# Design review: a minibinder for a Mesorhizobium periplasmic heavy metal sensor

The target was a periplasmic heavy metal sensor from an unclassified Mesorhizobium, or possibly one domain of it.

Target sequence: MIFWPGEGWVWRWRPNSTPIRVPSHVLELRDALGVTDEQASRTKTLLDQMKAETIPLGRRIIEKETELDRLFSERKITSAHLAEMTKTMADLQGALRAAHLRYHLEMAELLTPEQIRRYSQLRGYSGQVD

Starting binder sequence: MPSLEERLDAWEDELEQWKEYGFDDETLLELLRLMSRDRKIIVYRAGRRSGLFSPEVIRRMAEIVNE

The two are predicted to dock like this:
Amino acid sequence: MIFWPGEGWVWRWRPNSTPIRVPSHVLELRDALGVTDEQASRTKTLLDQMKAETIPLGRRIIEKETELDRLFSERKITSAHLAEMTKTMADLQGALRAAHLRYHLEMAELLTPEQIRRYSQLRGYSGQVD
Amino acid sequence: MPSLEERLDAWEDELEQWKEYGFDDETLLELLRLMSRDRKIIVYRAGRRSGLFSPEVIRRMAEIVNE
Repeated sequence: MIFWPGEGWVWRWRPNSTPIRVPSHVLELRDALGVTDEQASRTKTLLDQMKAETIPLGRRIIEKETELDRLFSERKITSAHLAEMTKTMADLQGALRAAHLRYHLEMAELLTPEQIRRYSQLRGYSGQVD
Repeated sequence: MPSLEERLDAWEDELEQWKEYGFDDETLLELLRLMSRDRKIIVYRAGRRSGLFSPEVIRRMAEIVNE
């Protein structure tokens, strides 16, 4: 992760390693995956739980980024303040990713192995060898 | 210094990640409103070229940037 706070530039933690089975994508692909009514109901519950956790984190991250932008523009930032703010932002970003990955794991337990393979197939067709 | 193209690429990835986090269109617009002006502009441009959002959402993003 590369972070450049003084230019409004942000590099987030970007794990592109594995297709993530998000509840909203499962609902969008319901027919293609053969998702049952019970699975759909449980997926909607997980989606609501995930949003309740991730949205406040996202809001706090953006608020901190905006405050940092302001402090730099007004030349009011100190090295101690910068260290404190960047640590807080890193903790929030870690919590956001951890929450997302936890719901990915719960989705994997909800789906059958065949549905998981089908999901990966539908999401994995962007690859080209460069 | 990252180039404009690099900034746009990074924000397109971020916006896709936001959708995976469960941020719906209303949440995205709320988060955009909280950003500094420079960041609003970059995120709007990334959103416009990403293909991730409807024309109506793009119009609403533009309104936020111009306020």

Every structure and every effect on binding described here came from computation, not from an experiment.

## 1. Tyr21Thr

With Tyr21Thr, the predicted interaction with the target suffered badly. Tyr21, in the binder's first helix, had rested against target Leu96 and His100 and made a backbone hydrogen bond with Thr54. The variant could not be placed reliably, perhaps because threonine is too short to fill the ring's space.

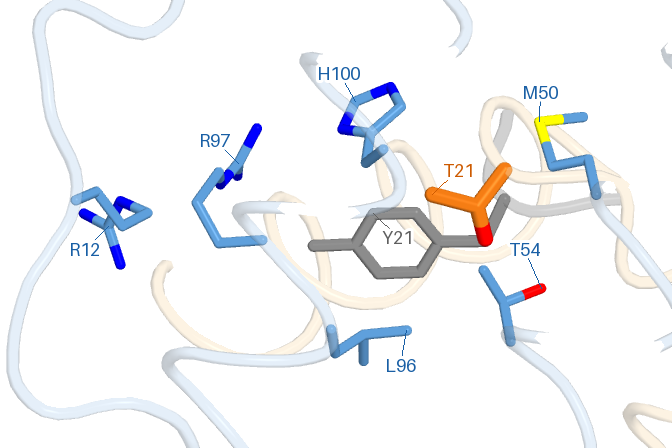
Tyr21Thr near target Thr54, Leu96 and His100, with the old side chain gray, the new one orange and target residues blue. Only one of the repeated predictions is pictured each time, with dashes for its possible hydrogen bonds; a bond that most other predictions lack is treated as absent in the text.

## 2. Trp18Tyr

For Trp18Tyr, the result was a large loss of predicted binding relative to the incumbent, still the starting design. Trp18, also in the first helix, had lain against target Ile62, and tyrosine gave no dependable binding mode. This greasy spot may need the broader indole surface.

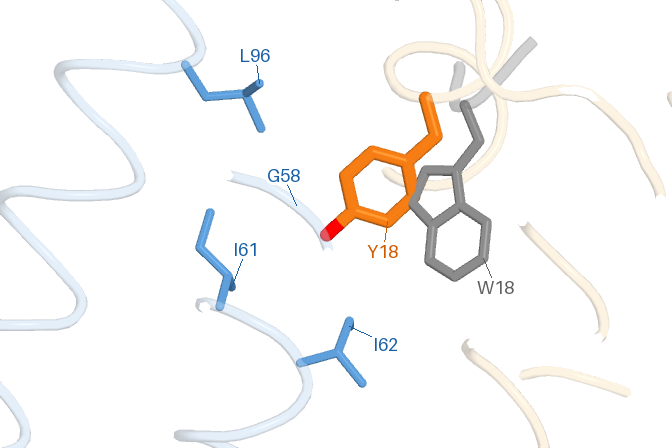
Trp18Tyr beside target Gly58, Ile61, Ile62 and Leu96.

## 3. Val57Thr

Val57Thr seemed to leave predicted affinity about where it was. Neither side chain at this site in the binder's fourth helix kept steady contact with the target. Binder Leu34 picked up a contact with target Arg59 to no evident benefit, and the incumbent stayed.

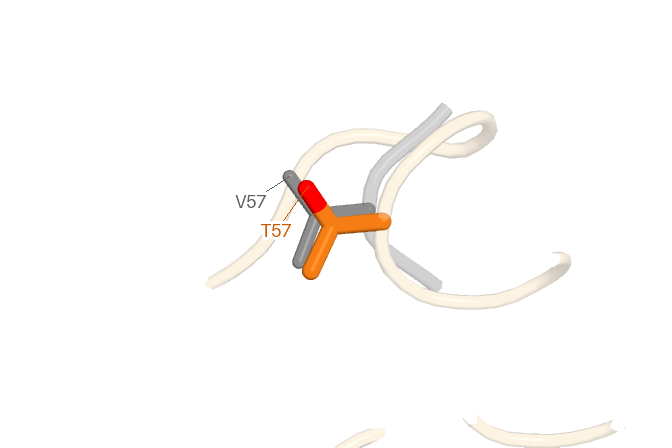
Val57Thr, with no target residue close enough to be drawn.

## 4. Ser3Ile

Ser3Ile rendered the binder neither more nor less potent in the prediction. Position 3, in the binder's N-terminal loop, had no lasting target contact before or after, so the added hydrophobic surface apparently found no partner. The mutation was not kept.

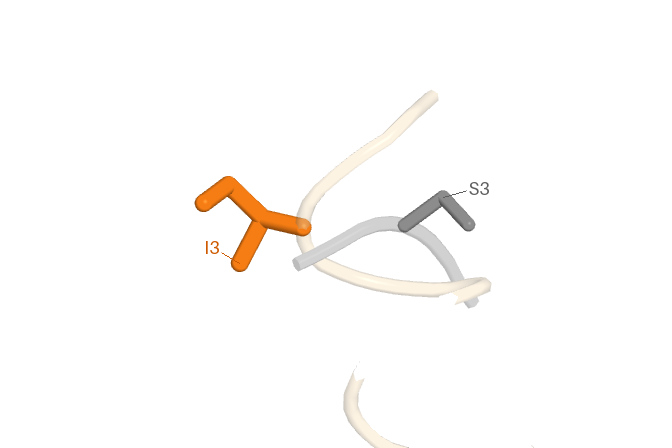
Ser3Ile, with no target residue near enough to be shown.

## 5. Ser36Asp

The modelled interaction suffered heavily with Ser36Asp. Ser36, in the loop after the binder's second helix, had sat against target Asp69 and hydrogen-bonded to it. Aspartate would put one negative charge beside another, a likely reason why no reliable complex emerged.

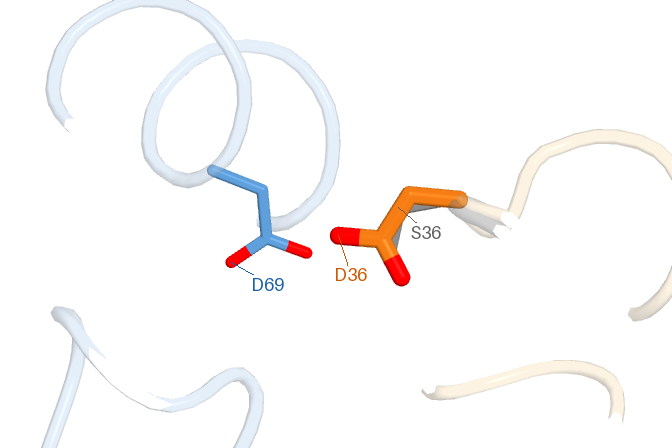
Ser36Asp beside target Asp69, with the variant laid onto the earlier design's pose.

## 6. Ala10Tyr and Glu20Leu

Ala10Tyr with Glu20Leu produced a loss of predicted binding relative to the incumbent. In the binder's first helix, position 10 traded contact with target Trp11 for Glu7. Glu20 had touched target Val22, made a backbone hydrogen bond with His100 and formed a salt bridge with Arg123, whereas the uncharged leucine lay against Ile20.

The binder shifted. Its Trp18 gained target Leu96 and its Tyr21 gained Ile20 and Leu101, but Tyr21 lost Thr54 and Leu96, and Phe23 lost Gly58. The new nonpolar contacts apparently did not repay the losses, though neither mutation could be blamed individually.

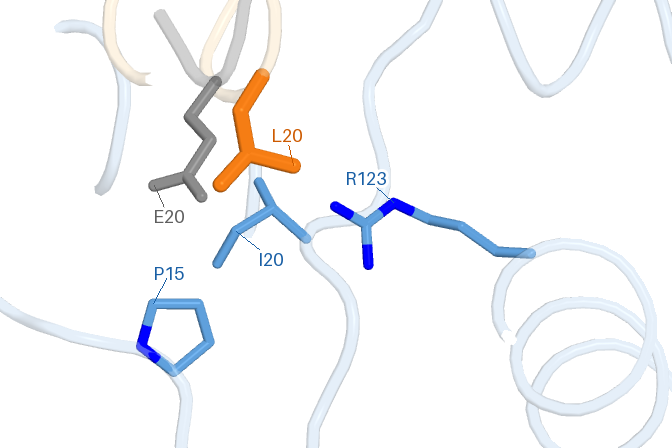
Glu20Leu near target Pro15, Ile20 and Arg123, with the old binder laid onto the new pose.

## 7. Arg7Leu and Glu14Gln

Arg7Leu and Glu14Gln together appeared to leave predicted affinity lower. In the binder's first helix, Arg7 had only grazed target Glu7, and leucine settled against Trp4 instead. Binder Glu14 had formed a salt bridge with target Arg12, while neutral glutamine merely brushed Glu7. Losing that charge pair was a plausible cost, but it was not tested alone.

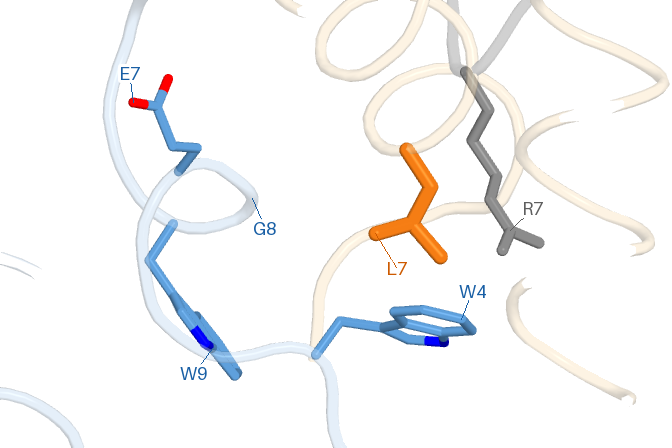
Arg7Leu near target Trp4, Glu7, Gly8 and Trp9.

## 8. Gly22Leu

Gly22Leu rendered the binder far less potent in the prediction. Gly22, in the loop after the first helix, had skimmed target Met50, Lys51 and Ile55. In a shifted pose, leucine reached target Leu96 and His100, while binder Tyr21 lost Leu96 and its hydrogen bond with Thr54, and Glu20 lost Val22. The new side chain seemed to displace the tyrosine.

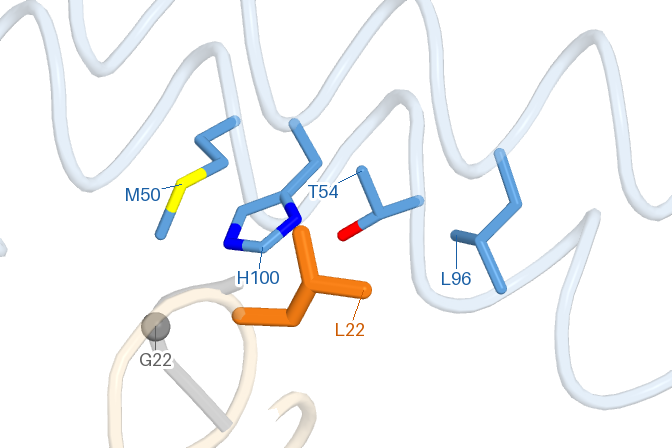
Gly22Leu near target Met50, Thr54, Leu96 and His100, with the old binder laid onto the new pose.

## 9. Gly22Ala

The computed interaction also suffered greatly with Gly22Ala. Alanine made only glancing contact with target Met50 and His100. Binder Trp18 gained target Trp9, but Tyr21 again lost Thr54 and Leu96, and Phe23 lost Gly58. Since even a methyl group was disruptive, this turn probably lacks room for a side chain or needs a backbone shape that favors glycine.

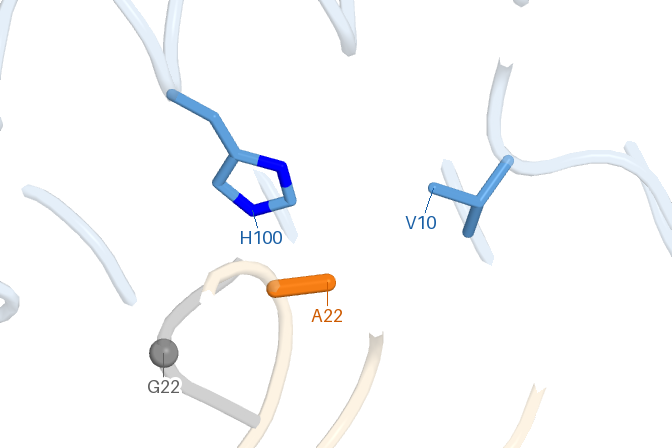
Gly22Ala near target Val10 and His100, with the old binder laid onto the new pose.

## 10. Arg7Glu and Leu34Phe

For Arg7Glu with Leu34Phe, the result was a steep predicted loss against the incumbent. Binder Arg7 had been at the fringe of target Glu7, and Leu34, in the second helix, had made a backbone hydrogen bond with Thr66. No trustworthy complex was obtained. Charge repulsion at position 7, crowding at 34 or both could have been responsible.

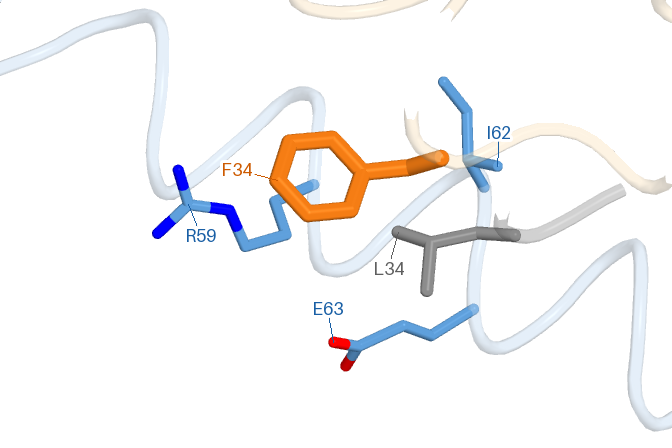
Leu34Phe near target Arg59, Ile62 and Glu63.

## 11. Glu14Gly and Phe23Ala

Glu14Gly and Phe23Ala seemed to leave predicted affinity much lower. They removed the binder's partner for target Arg12 and the loop ring that had covered Thr54, Ile55 and Gly58. Glycine also tends to destabilize a helix. The variant had no reliable placement, and the two effects could not be separated.

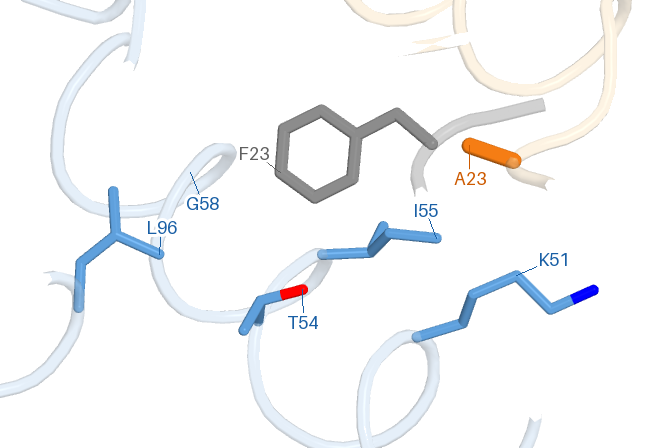
Phe23Ala near target Lys51, Thr54, Ile55, Gly58 and Leu96.

## 12. Pro2Lys and Glu20Lys

Pro2Lys with Glu20Lys rendered the modelled binder far less potent. Pro2, near the binder's N-terminus, had no steady target contact, whereas Glu20 had paired with target Arg123. A lysine facing that arginine was the likelier reason no convincing complex formed, although the step did not isolate it.

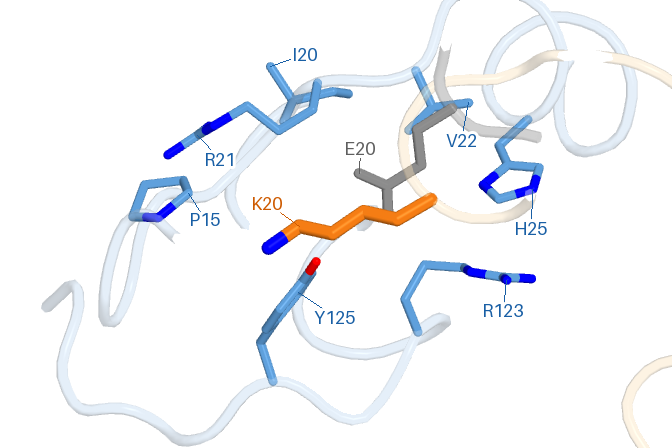
Glu20Lys near target Ile20, Val22, His25 and Arg123.

## 13. Phe23Thr

With Phe23Thr, the predicted interaction suffered severely, and the binder could not be positioned with confidence. A small polar side chain presumably could not replace the binder's ring over target Thr54, Ile55 and Gly58. As a single mutation, it gave direct evidence that position 23 mattered.

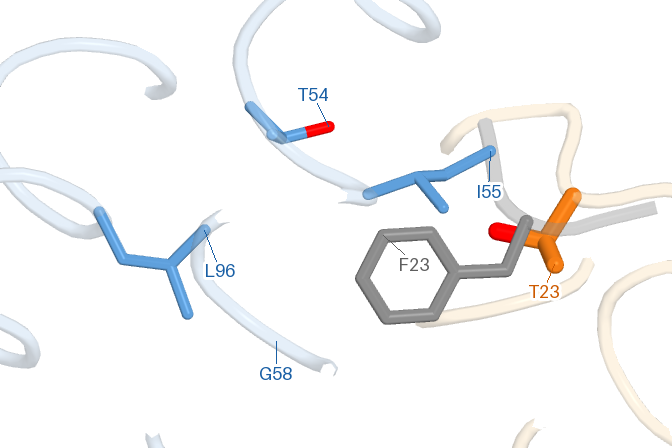
Phe23Thr beside target Thr54, Ile55, Gly58 and Leu96.

## 14. Trp11Arg and Glu20Gln

For Trp11Arg with Glu20Gln, predicted binding fell far below the incumbent's. Binder Trp11, in the first helix, had leaned on target Val10, a nonpolar partner poorly suited to arginine. Glutamine kept the shape of binder Glu20 but lacked its charge for target Arg123. Either change might explain the absence of a dependable binding mode.

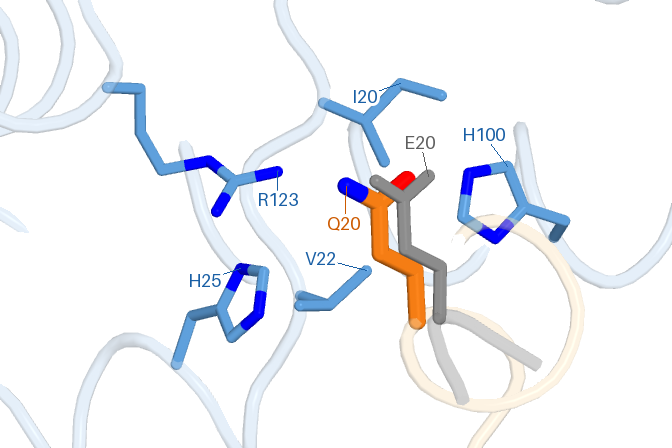
Glu20Gln near target Val22, His25, His100 and Arg123.

## 15. Leu34Ile

Leu34Ile appeared to leave predicted affinity lower. The binder's isoleucine kept the backbone hydrogen bond with target Thr66 and added contact with Ile62, so the contacts did not explain the decline. Branching close to the backbone may have suited the end of this helix poorly.

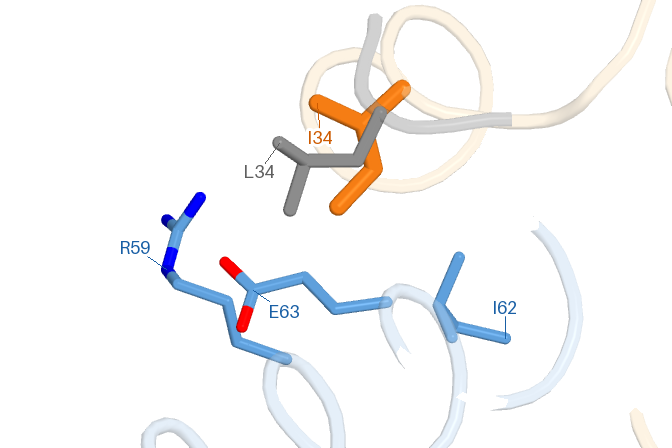
Leu34Ile near target Arg59, Ile62 and Glu63.

## 16. Tyr21Ser and Phe23Met

Tyr21Ser and Phe23Met rendered the binder much less potent in the prediction, with no credible placement. The binder lost both the ring against target Leu96 and His100 and the ring over Thr54, Ile55 and Gly58. Given step 1, shrinking Tyr21 may have been enough, so methionine's suitability at 23 remained open.

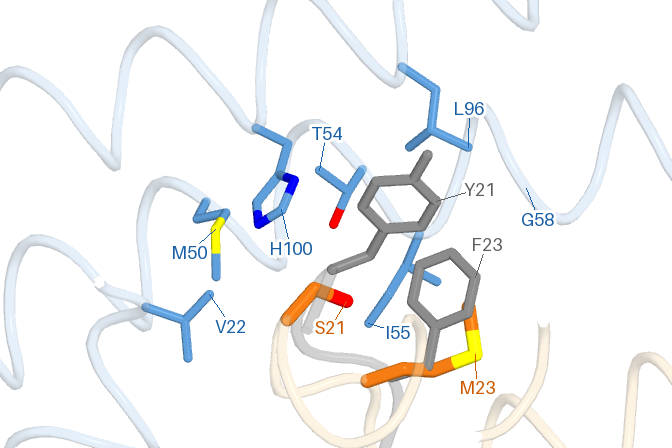
Tyr21Ser and Phe23Met near target Thr54, Ile55, Leu96 and His100, with the variant laid onto the earlier design's pose.

## 17. Glu6Ile and Glu20Trp

The computed interaction suffered sharply with Glu6Ile and Glu20Trp, and no reliable complex emerged. Glu6, in the binder's first helix, had no steady target contact. Suspicion therefore fell on the bulky, neutral tryptophan, which could not form a salt bridge with target Arg123, but its effect was not isolated.

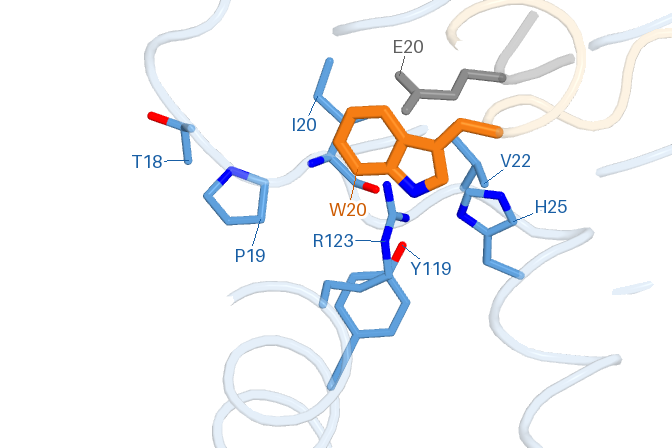
Glu20Trp near target Ile20, Val22, His25 and Arg123, with the variant laid onto the earlier design's pose.

## 18. Leu31Phe

For Leu31Phe, the result was a gain in predicted binding over the incumbent. Leu31, in the binder's second helix, had touched target Arg59 and Ile62. Phenylalanine kept those contacts and extended to Ile55 and Gly58. A flat ring probably fits well here because glycine leaves the target's helix surface open.

Binder Phe23 gave up its own contact with Gly58, and binder Asp13 gained a salt bridge with target Arg12. The variant became the incumbent.

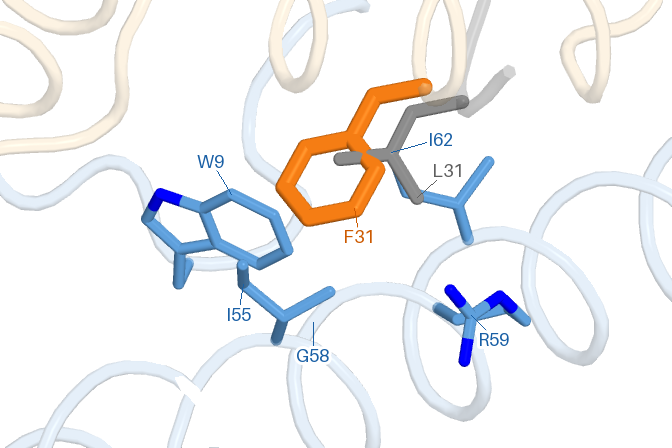
Leu31Phe beside target Ile55, Gly58, Arg59 and Ile62.

## 19. Arg39Lys and Val57Thr

Added to Leu31Phe, Arg39Lys and Val57Thr seemed to leave predicted affinity higher. Lys39, in the binder's third helix, kept arginine's salt bridges with target Glu65 and Asp69, while Thr57 had no steady target contact. Binder Asp13 lost its bridge with target Arg12, and Phe31 lost Ile55, so the contacts did not account for the gain.

Val57Thr had made little difference in step 3, which hinted at a role for lysine, but that was in a different background. Both mutations were kept.

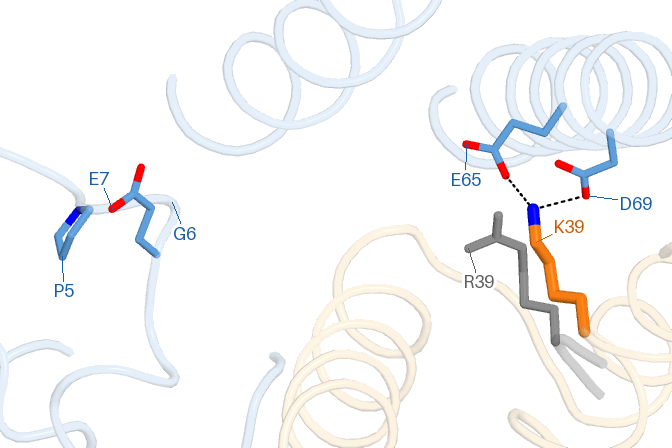
Arg39Lys near target Glu65 and Asp69.

## The final design

The best design carried Leu31Phe, Arg39Lys and Val57Thr. Its predicted binding was far better than that of the start, and its interface was modelled with confidence.

Final binder sequence: MPSLEERLDAWEDELEQWKEYGFDDETLLEFLRLMSRDKKIIVYRAGRRSGLFSPETIRRMAEIVNE

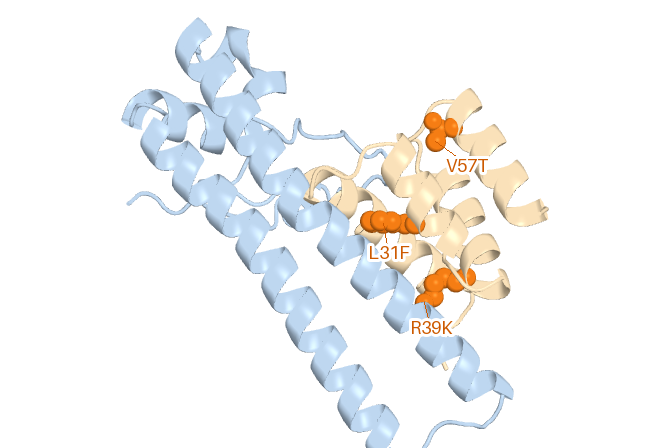
The whole final complex, with the target pale blue, the binder pale orange and side chains that differ from the start as orange spheres.

## What the predictions favor

The predictions favor an aromatic core in the binder: Trp18 on target Ile62, Tyr21 against Leu96 and His100 with a backbone hydrogen bond to Thr54, Phe23 over Thr54 and Ile55, and Phe31 across Gly58, Arg59 and Ile62. Position 22 is best left as glycine and position 34, which hydrogen-bonds with target Thr66, as leucine. Binder Thr27 and Met35 add contact with target Ile55 and Ile62, respectively, but were never varied.

Around that core, the models favor complementary polar groups. Binder Glu20 pairs with target Arg123, although it was only ever mutated alongside another residue, and the untested Glu30 pairs with Arg59. The target's acidic Glu65 and Asp69 suit a positive side chain at binder position 39, lysine in the best design, and Asp69 suits a neutral hydrogen-bond donor such as serine at 36.

The predictions argue against smaller side chains at binder positions 18, 21 and 23, any side chain at 22, an acid at 36 and, less directly, losing the acid at 20. They give little reason to add nonpolar contacts that pull Tyr21 away from target Thr54 and Leu96.